Client: The target is a Saprospiraceae protein containing a type I restriction enzyme HsdR N-terminal domain.

Target sequence: MPLVFDLLPFARQLDFKYVNGEQRLFDLTRKTYLKVSPEEIVRQSLILKLVNDFSFPISRMKSEYEIYNNQLVKRIDLLIYNRKGMPLMIIETKAPSIKLNQKAIDQVVFYNNVIFAPWLMVANGSEALLASIDFETGKTTEFFEFPNNLNKL

Starting binder: MEELRELARELREAAERRDVGEIAKANQPLYVALILAMGSSDVDYEKAREVVRQAEKVLRLLREGAPPEEIAREAIRAAELALKLVEEEEARQ

The predicted pose of the binder on its target:
Amino acid sequence: MPLVFDLLPFARQLDFKYVNGEQRLFDLTRKTYLKVSPEEIVRQSLILKLVNDFSFPISRMKSEYEIYNNQLVKRIDLLIYNRKGMPLMIIETKAPSIKLNQKAIDQVVFYNNVIFAPWLMVANGSEALLASIDFETGKTTEFFEFPNNLNKL
Amino acid sequence: MEELRELARELREAAERRDVGEIAKANQPLYVALILAMGSSDVDYEKAREVVRQAEKVLRLLREGAPPEEIAREAIRAAELALKLVEEEEARQ
């Protein structure tokens, strides 16, 4: 069951400009202007929330992290690292038209077999599915509020 | 929803003055807020999508350099649809 993960307060803080007649949106993690899409709006708003409400530094975030098995298998939307430089959380952003359900989390669990992040999140702009994974049992535990102090790990 | 109401009111005010620059400044964050709000299970997705399409129309008219009267008319429509969405969602509480 999704938790409320409200990104609306950040709607005014997104940085847009025109490049070659097209509107572009600033990506805080890569310091460059990207093509606008609903998913990118969700991702940049999410980054702002993580920074402002949960004190994650931009320097511990990587956008479009690529997973390979000889060839590109998957591009992860956002990967968060802990203080030791190890994977902490995989975050997938979805267009708002996508309802969040267990299938979305299951896909993240699948890709996590290469990353081993203890936290998994799927977010769509207003709601999120948040889970931790126990690597000894393979079981996921769903959370209904964002844990405090994850940024300190 | 209060953020969405405030953004919609700002767009309406800019449109009532027919100030194309202020319409552009107000329409952008409203469009973002609508995109974000569509992800809520508490929001009627189809009604929110209708508002998003109207805000996208305003963006298109701005890009095309449409007459200020046309931009303002469509921006008022977008703002009114957004306010109606907010009112309908609050009434369900």

Consultant: All structures and binding changes here come from computed predictions for each variant, not from measurements.

Client: The first trial is M38E/L59N/R63F. The binder's Met38 rests on target Pro96, Leu59 has no stable contact, and Arg63 grazes target Gly21. Would this tighten or loosen the grip?

Consultant: Tighten it, by prediction, making this the incumbent. Phe63 lies against target Tyr18 and Gly21, while Glu38 and Asn59 only brush the target. Binder Glu6 gains a salt bridge to target Arg12, though backbone hydrogen bonds from binder residues 36, 39 and 41 disappear. Aromatic packing may help, but no substitution can take sole credit.

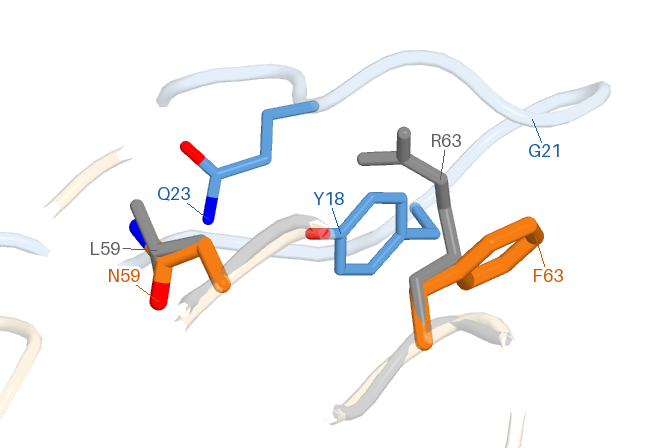
R63F and L59N near target Tyr18, Gly21 and Gln23, with the old binder overlaid on the new pose, old side chains gray, new ones orange and target residues blue. Dashes in these pictures mark polar contacts in a single prediction; the text follows the consensus of the predictions, so the two can differ.

Client: Binder Val32 contacts target Ala11, Leu14 and Phe16, while Ala33 skims target Leu8 and Ala11, and Ser40 skims Ser126. Is binding gained or reduced with V32F/A33I/S40H?

Consultant: Reduced, in the prediction. Phe32 trades target Ala11 for Gln23, Leu25 and Ile41, Ile33 presses on Leu8 and Ala11, and His40 hydrogen-bonds to Asp6. The added bulk may disturb a close fit, though the culprit is unclear.

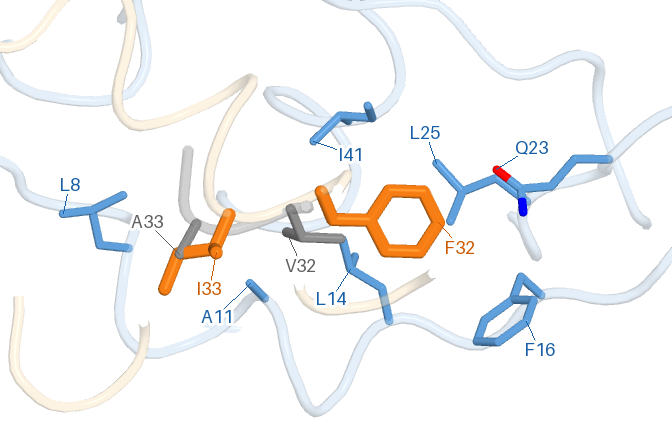
V32F and A33I among target Leu8, Ala11, Leu14, Phe16 and Ile41.

Client: Binder Pro29 sits against target Arg12. Does P29I do anything to binding at all?

Consultant: Yes, it weakens predicted binding. Ile29 adds target Ala11, but binder Leu7 loses Arg12. Perhaps isoleucine is slightly too large here.

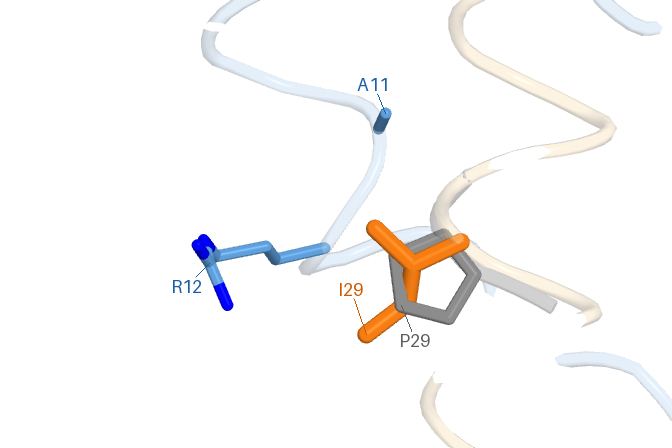
P29I beside target Ala11 and Arg12.

Client: Binder Glu10 forms a salt bridge with target Arg12. How does E10Q fare against the incumbent?

Consultant: It is predicted to fare worse. Gln10 finds no lasting contact, and binder Glu6 and Leu7 also let go of Arg12. Glutamine keeps the shape without the charge, so the charge probably matters.

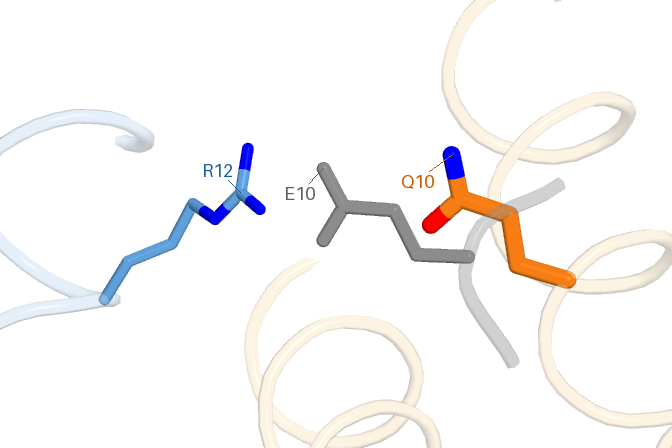
E10Q near target Arg12.

Client: Binder Gln28 leans on target Phe16 and hydrogen-bonds to Gln23. Would Q28V tighten or loosen the grip?

Consultant: Loosen it, as modelled. Val28 keeps Phe16, but its side chain cannot hydrogen-bond. That loss seems to outweigh a new salt bridge from binder Glu3 to target Arg12.

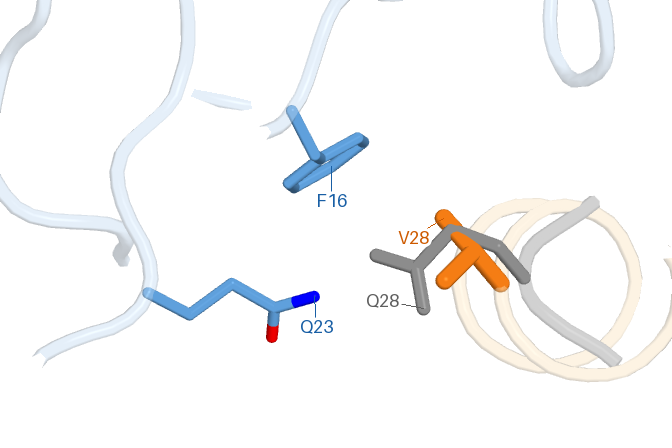
Q28V with target Phe16 and Gln23.

Client: Is binding gained or reduced with Q28F, replacing that same glutamine?

Consultant: Reduced, the prediction says. Phe28 touches target Phe16 and Gln23 without a hydrogen bond, and binder Val32 shifts from Phe16 to Ile41. Nonpolar surface apparently cannot replace the amide.

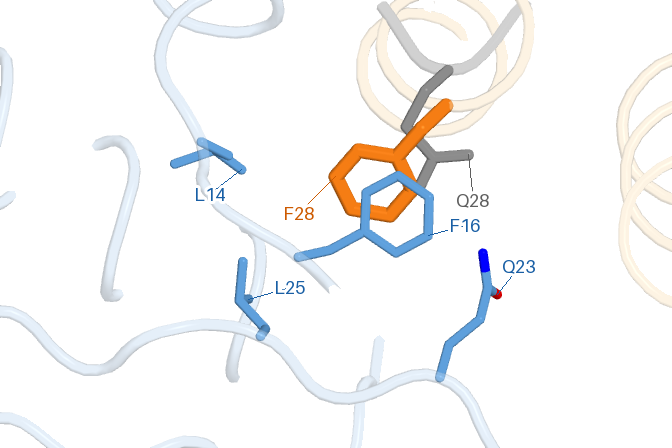
Q28F among target Leu14, Phe16, Gln23 and Leu25.

Client: E3A/Q28L/L36M replaces Gln28 again, along with binder Glu3, near the like-charged target Asp6, and Leu36, nestled among target Leu7, Leu8, Ile41, Val42 and Ser45. Does it do anything to binding?

Consultant: Yes, it greatly weakens predicted binding, and the binder cannot be placed reliably. Losing the amide or reshaping the hydrophobic contact could contribute, but the effects cannot be separated.

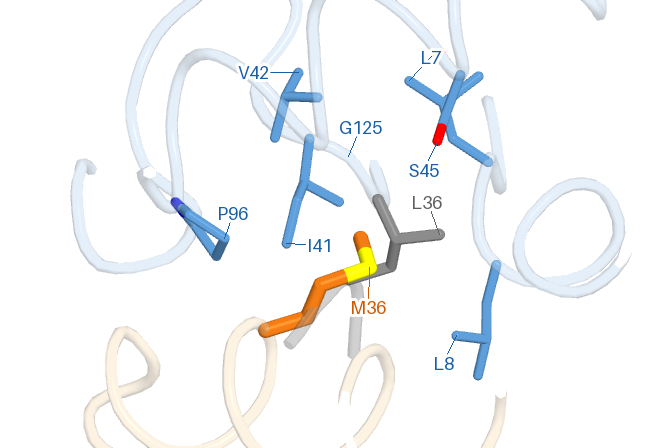
L36M with target Leu7, Leu8, Ile41, Val42 and Ser45.

Client: Binder Ala33 only grazes target Leu8 and Ala11. How does A33Q compare with the incumbent?

Consultant: It fares far worse in the prediction, with no trustworthy bound structure. A longer, polar side chain may have no room against this nonpolar patch.

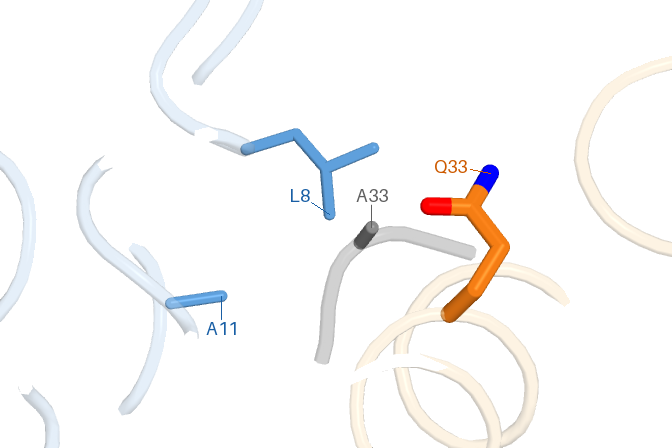
A33Q near target Leu8 and Ala11.

Client: Binder Ala37 touches target Leu8. Would A37L tighten or loosen the grip?

Consultant: Neither, likely: predicted binding is about the same, so the incumbent stays. Leu37 also touches Leu8, suggesting spare room but little to gain.

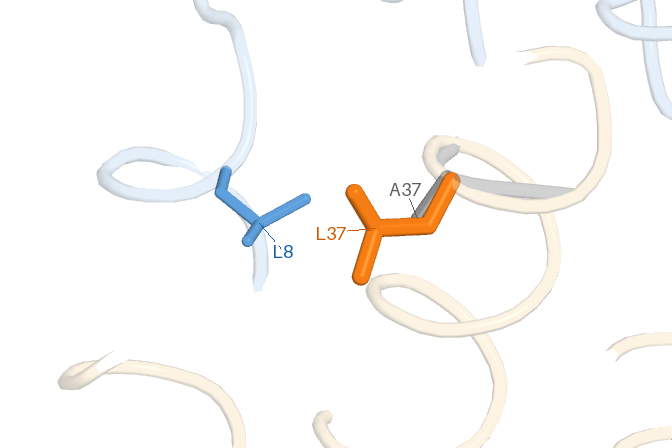
A37L beside target Leu8.

Client: Is binding gained or reduced with E10L, at the glutamate paired with target Arg12?

Consultant: Reduced, as computed. Leu10 hardly reaches Arg12, and binder Glu6 loses its salt bridge too. The missing charge is again the likely cause.

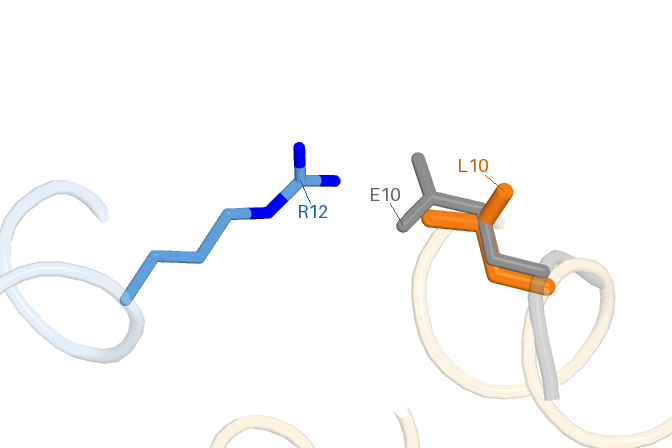
E10L near target Arg12.

Client: Binder Ile35 fits against target Pro38 and Ile41. Does I35H affect binding at all?

Consultant: Yes, it sharply weakens modelled binding. His35 keeps Ile41 but loses Pro38, and binder Glu6 parts from target Arg12. A flat, polar ring probably matches this hydrophobic surface poorly.

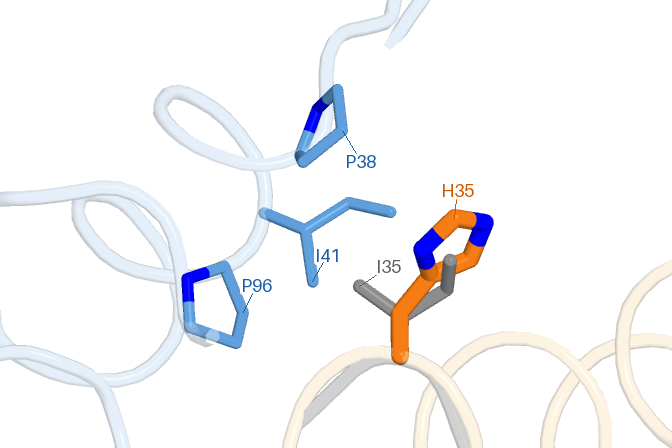
I35H with target Pro38, Ile41 and Pro96.

Client: And how does I35W, at that same isoleucine, fare against the incumbent?

Consultant: Far worse, by prediction, with no dependable placement. Tryptophan is hydrophobic, so the site seems to need a compact aliphatic shape as well.

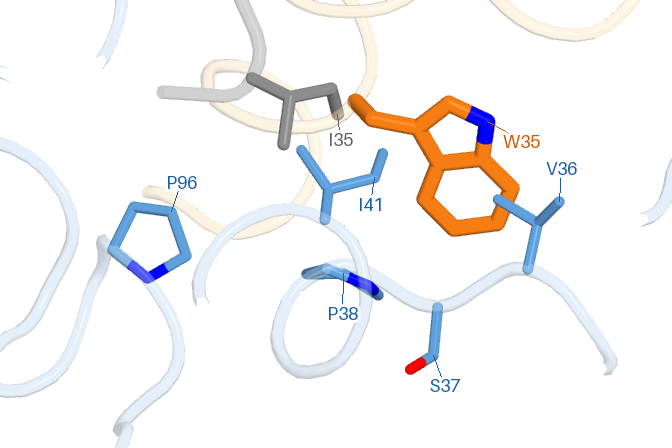
I35W among target Val36, Ser37, Pro38, Ile41 and Pro96.

Client: Would P29W, replacing the proline against target Arg12, tighten or loosen the grip?

Consultant: Loosen it, in the model. Trp29 still lies on Arg12, so the contacts don't explain the drop. Bulk is one possibility.

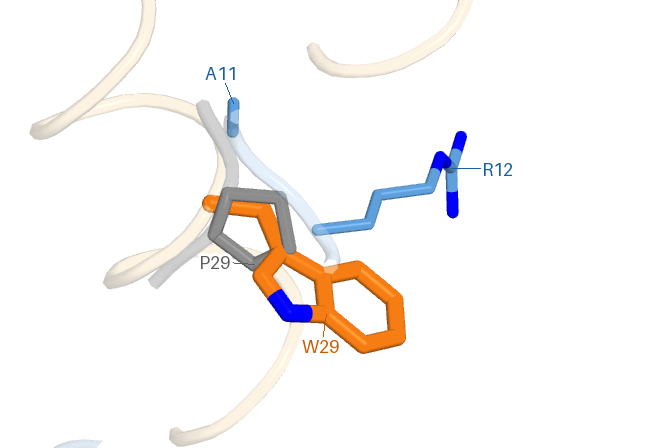
P29W beside target Ala11 and Arg12.

Client: Is binding gained or reduced with E10M, again at target Arg12's partner?

Consultant: Reduced, by prediction. Met10 does lie along Arg12, but the salt bridges from binder positions 6 and 10 are gone. Packing seems a poor substitute for charge.

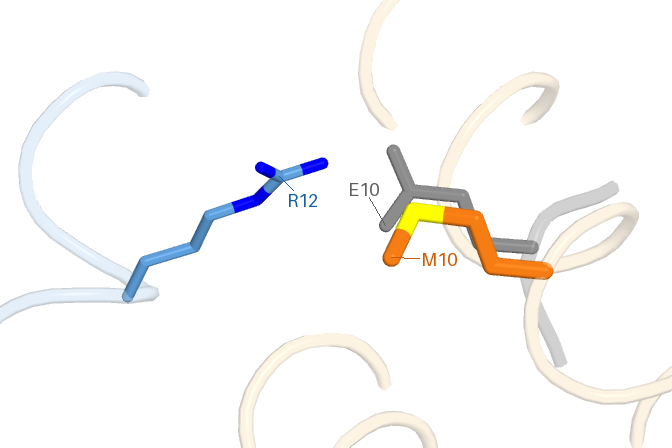
E10M near target Arg12.

Client: Binder Glu38 brushes target Pro96 and Ser97. Does E38L do anything to binding?

Consultant: Yes, it weakens computed binding. Leu38 settles on Pro96, and binder Gly39 gains backbone hydrogen bonds to target Pro96 and Ser126. These additions leave the decline unexplained.

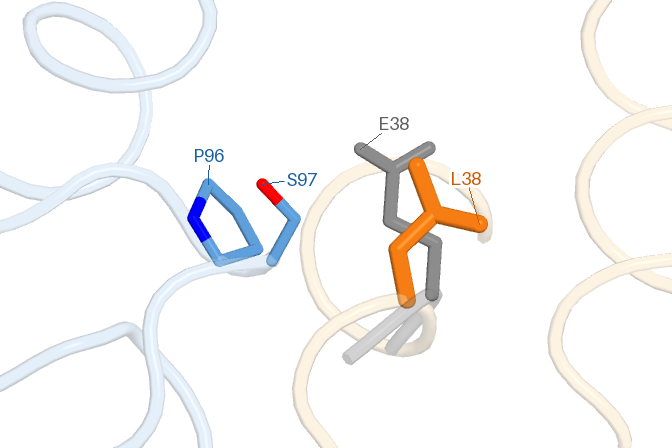
E38L with target Pro96 and Ser97.

Client: Binder Glu3 still lies near negatively charged target Asp6. How does E3K fare against the incumbent?

Consultant: It is predicted to fare better and becomes the incumbent. Lys3 rests on target Leu8. Binder Gln28 switches its hydrogen bonding from target Gln23 to the backbone of Ala11 and Leu14, and binder Tyr31 gains target Phe16, while binder Glu6 and Leu7 leave Arg12. Relieving the repulsion may let the binder seat better.

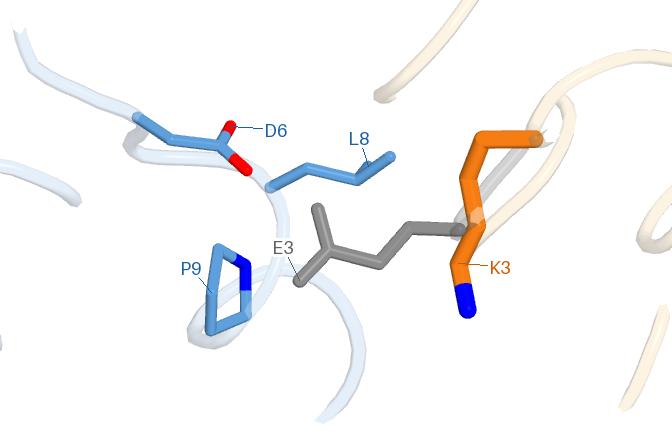
E3K near target Asp6, Leu8 and Pro9.

Client: With Lys3 in place, would P29V, at the proline touching target Arg12, tighten or loosen the grip?

Consultant: Tighten it, as modelled, so it is kept. Val29 contacts target Ala11 and Arg12, and binder Leu36 gains target Leu8, although Glu10 loses its salt bridge. Valine may fit where larger residues crowd. However, isoleucine touched the same residues and was tried without Lys3, so size may not be the whole explanation.

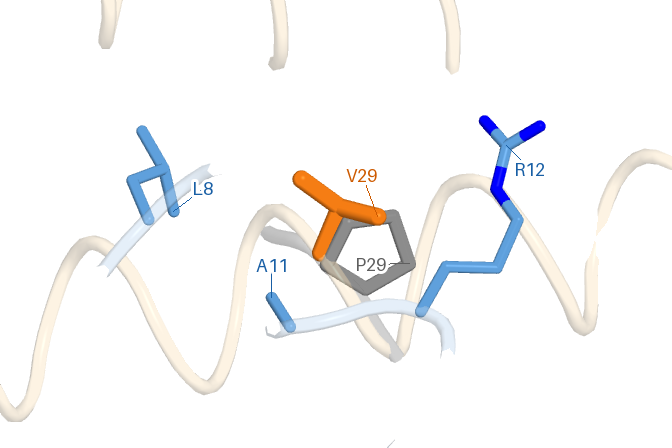
P29V with target Leu8, Ala11 and Arg12.

Client: Which design is best overall?

Consultant: This one, carrying E3K/P29V/M38E/L59N/R63F. It is predicted to bind far better than the start, with a confidently modelled interface.

Final binder: MEKLRELARELREAAERRDVGEIAKANQVLYVALILAEGSSDVDYEKAREVVRQAEKVNRLLFEGAPPEEIAREAIRAAELALKLVEEEEARQ

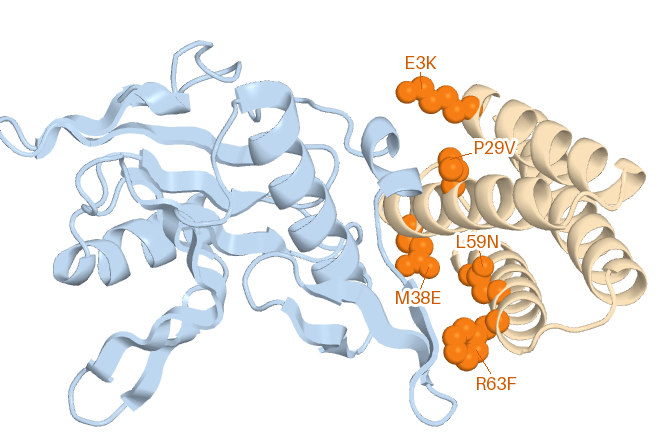
The final complex, with the target pale blue, the binder pale orange and side chains changed from the start as orange spheres.

Client: What does this target want from a binder?

Consultant: The predictions favor compact nonpolar side chains along the binder's second helix: Val29 on target Ala11 and Arg12, Val32 on Ala11, Leu14 and Phe16, Ala33 on Leu8, Ile35 on Pro38 and Ile41, and Leu36 on Leu7 and Leu8. Binder Gln28 supplies hydrogen bonds to the target backbone and, with Tyr31, covers target Phe16. On the third helix, Glu56, Arg60 and Phe63 meet target Tyr18, though none was tested alone.

They also favor lysine over glutamate at binder position 3, near target Asp6, and glutamate over leucine at 38. Glutamate at 10 beats every neutral replacement tried, although its salt bridge is absent from the final model. They disfavor nonpolar residues at 28, large ones at 29 and 33, and aromatic rings at 35. Extra contacts alone do not ensure better predicted binding.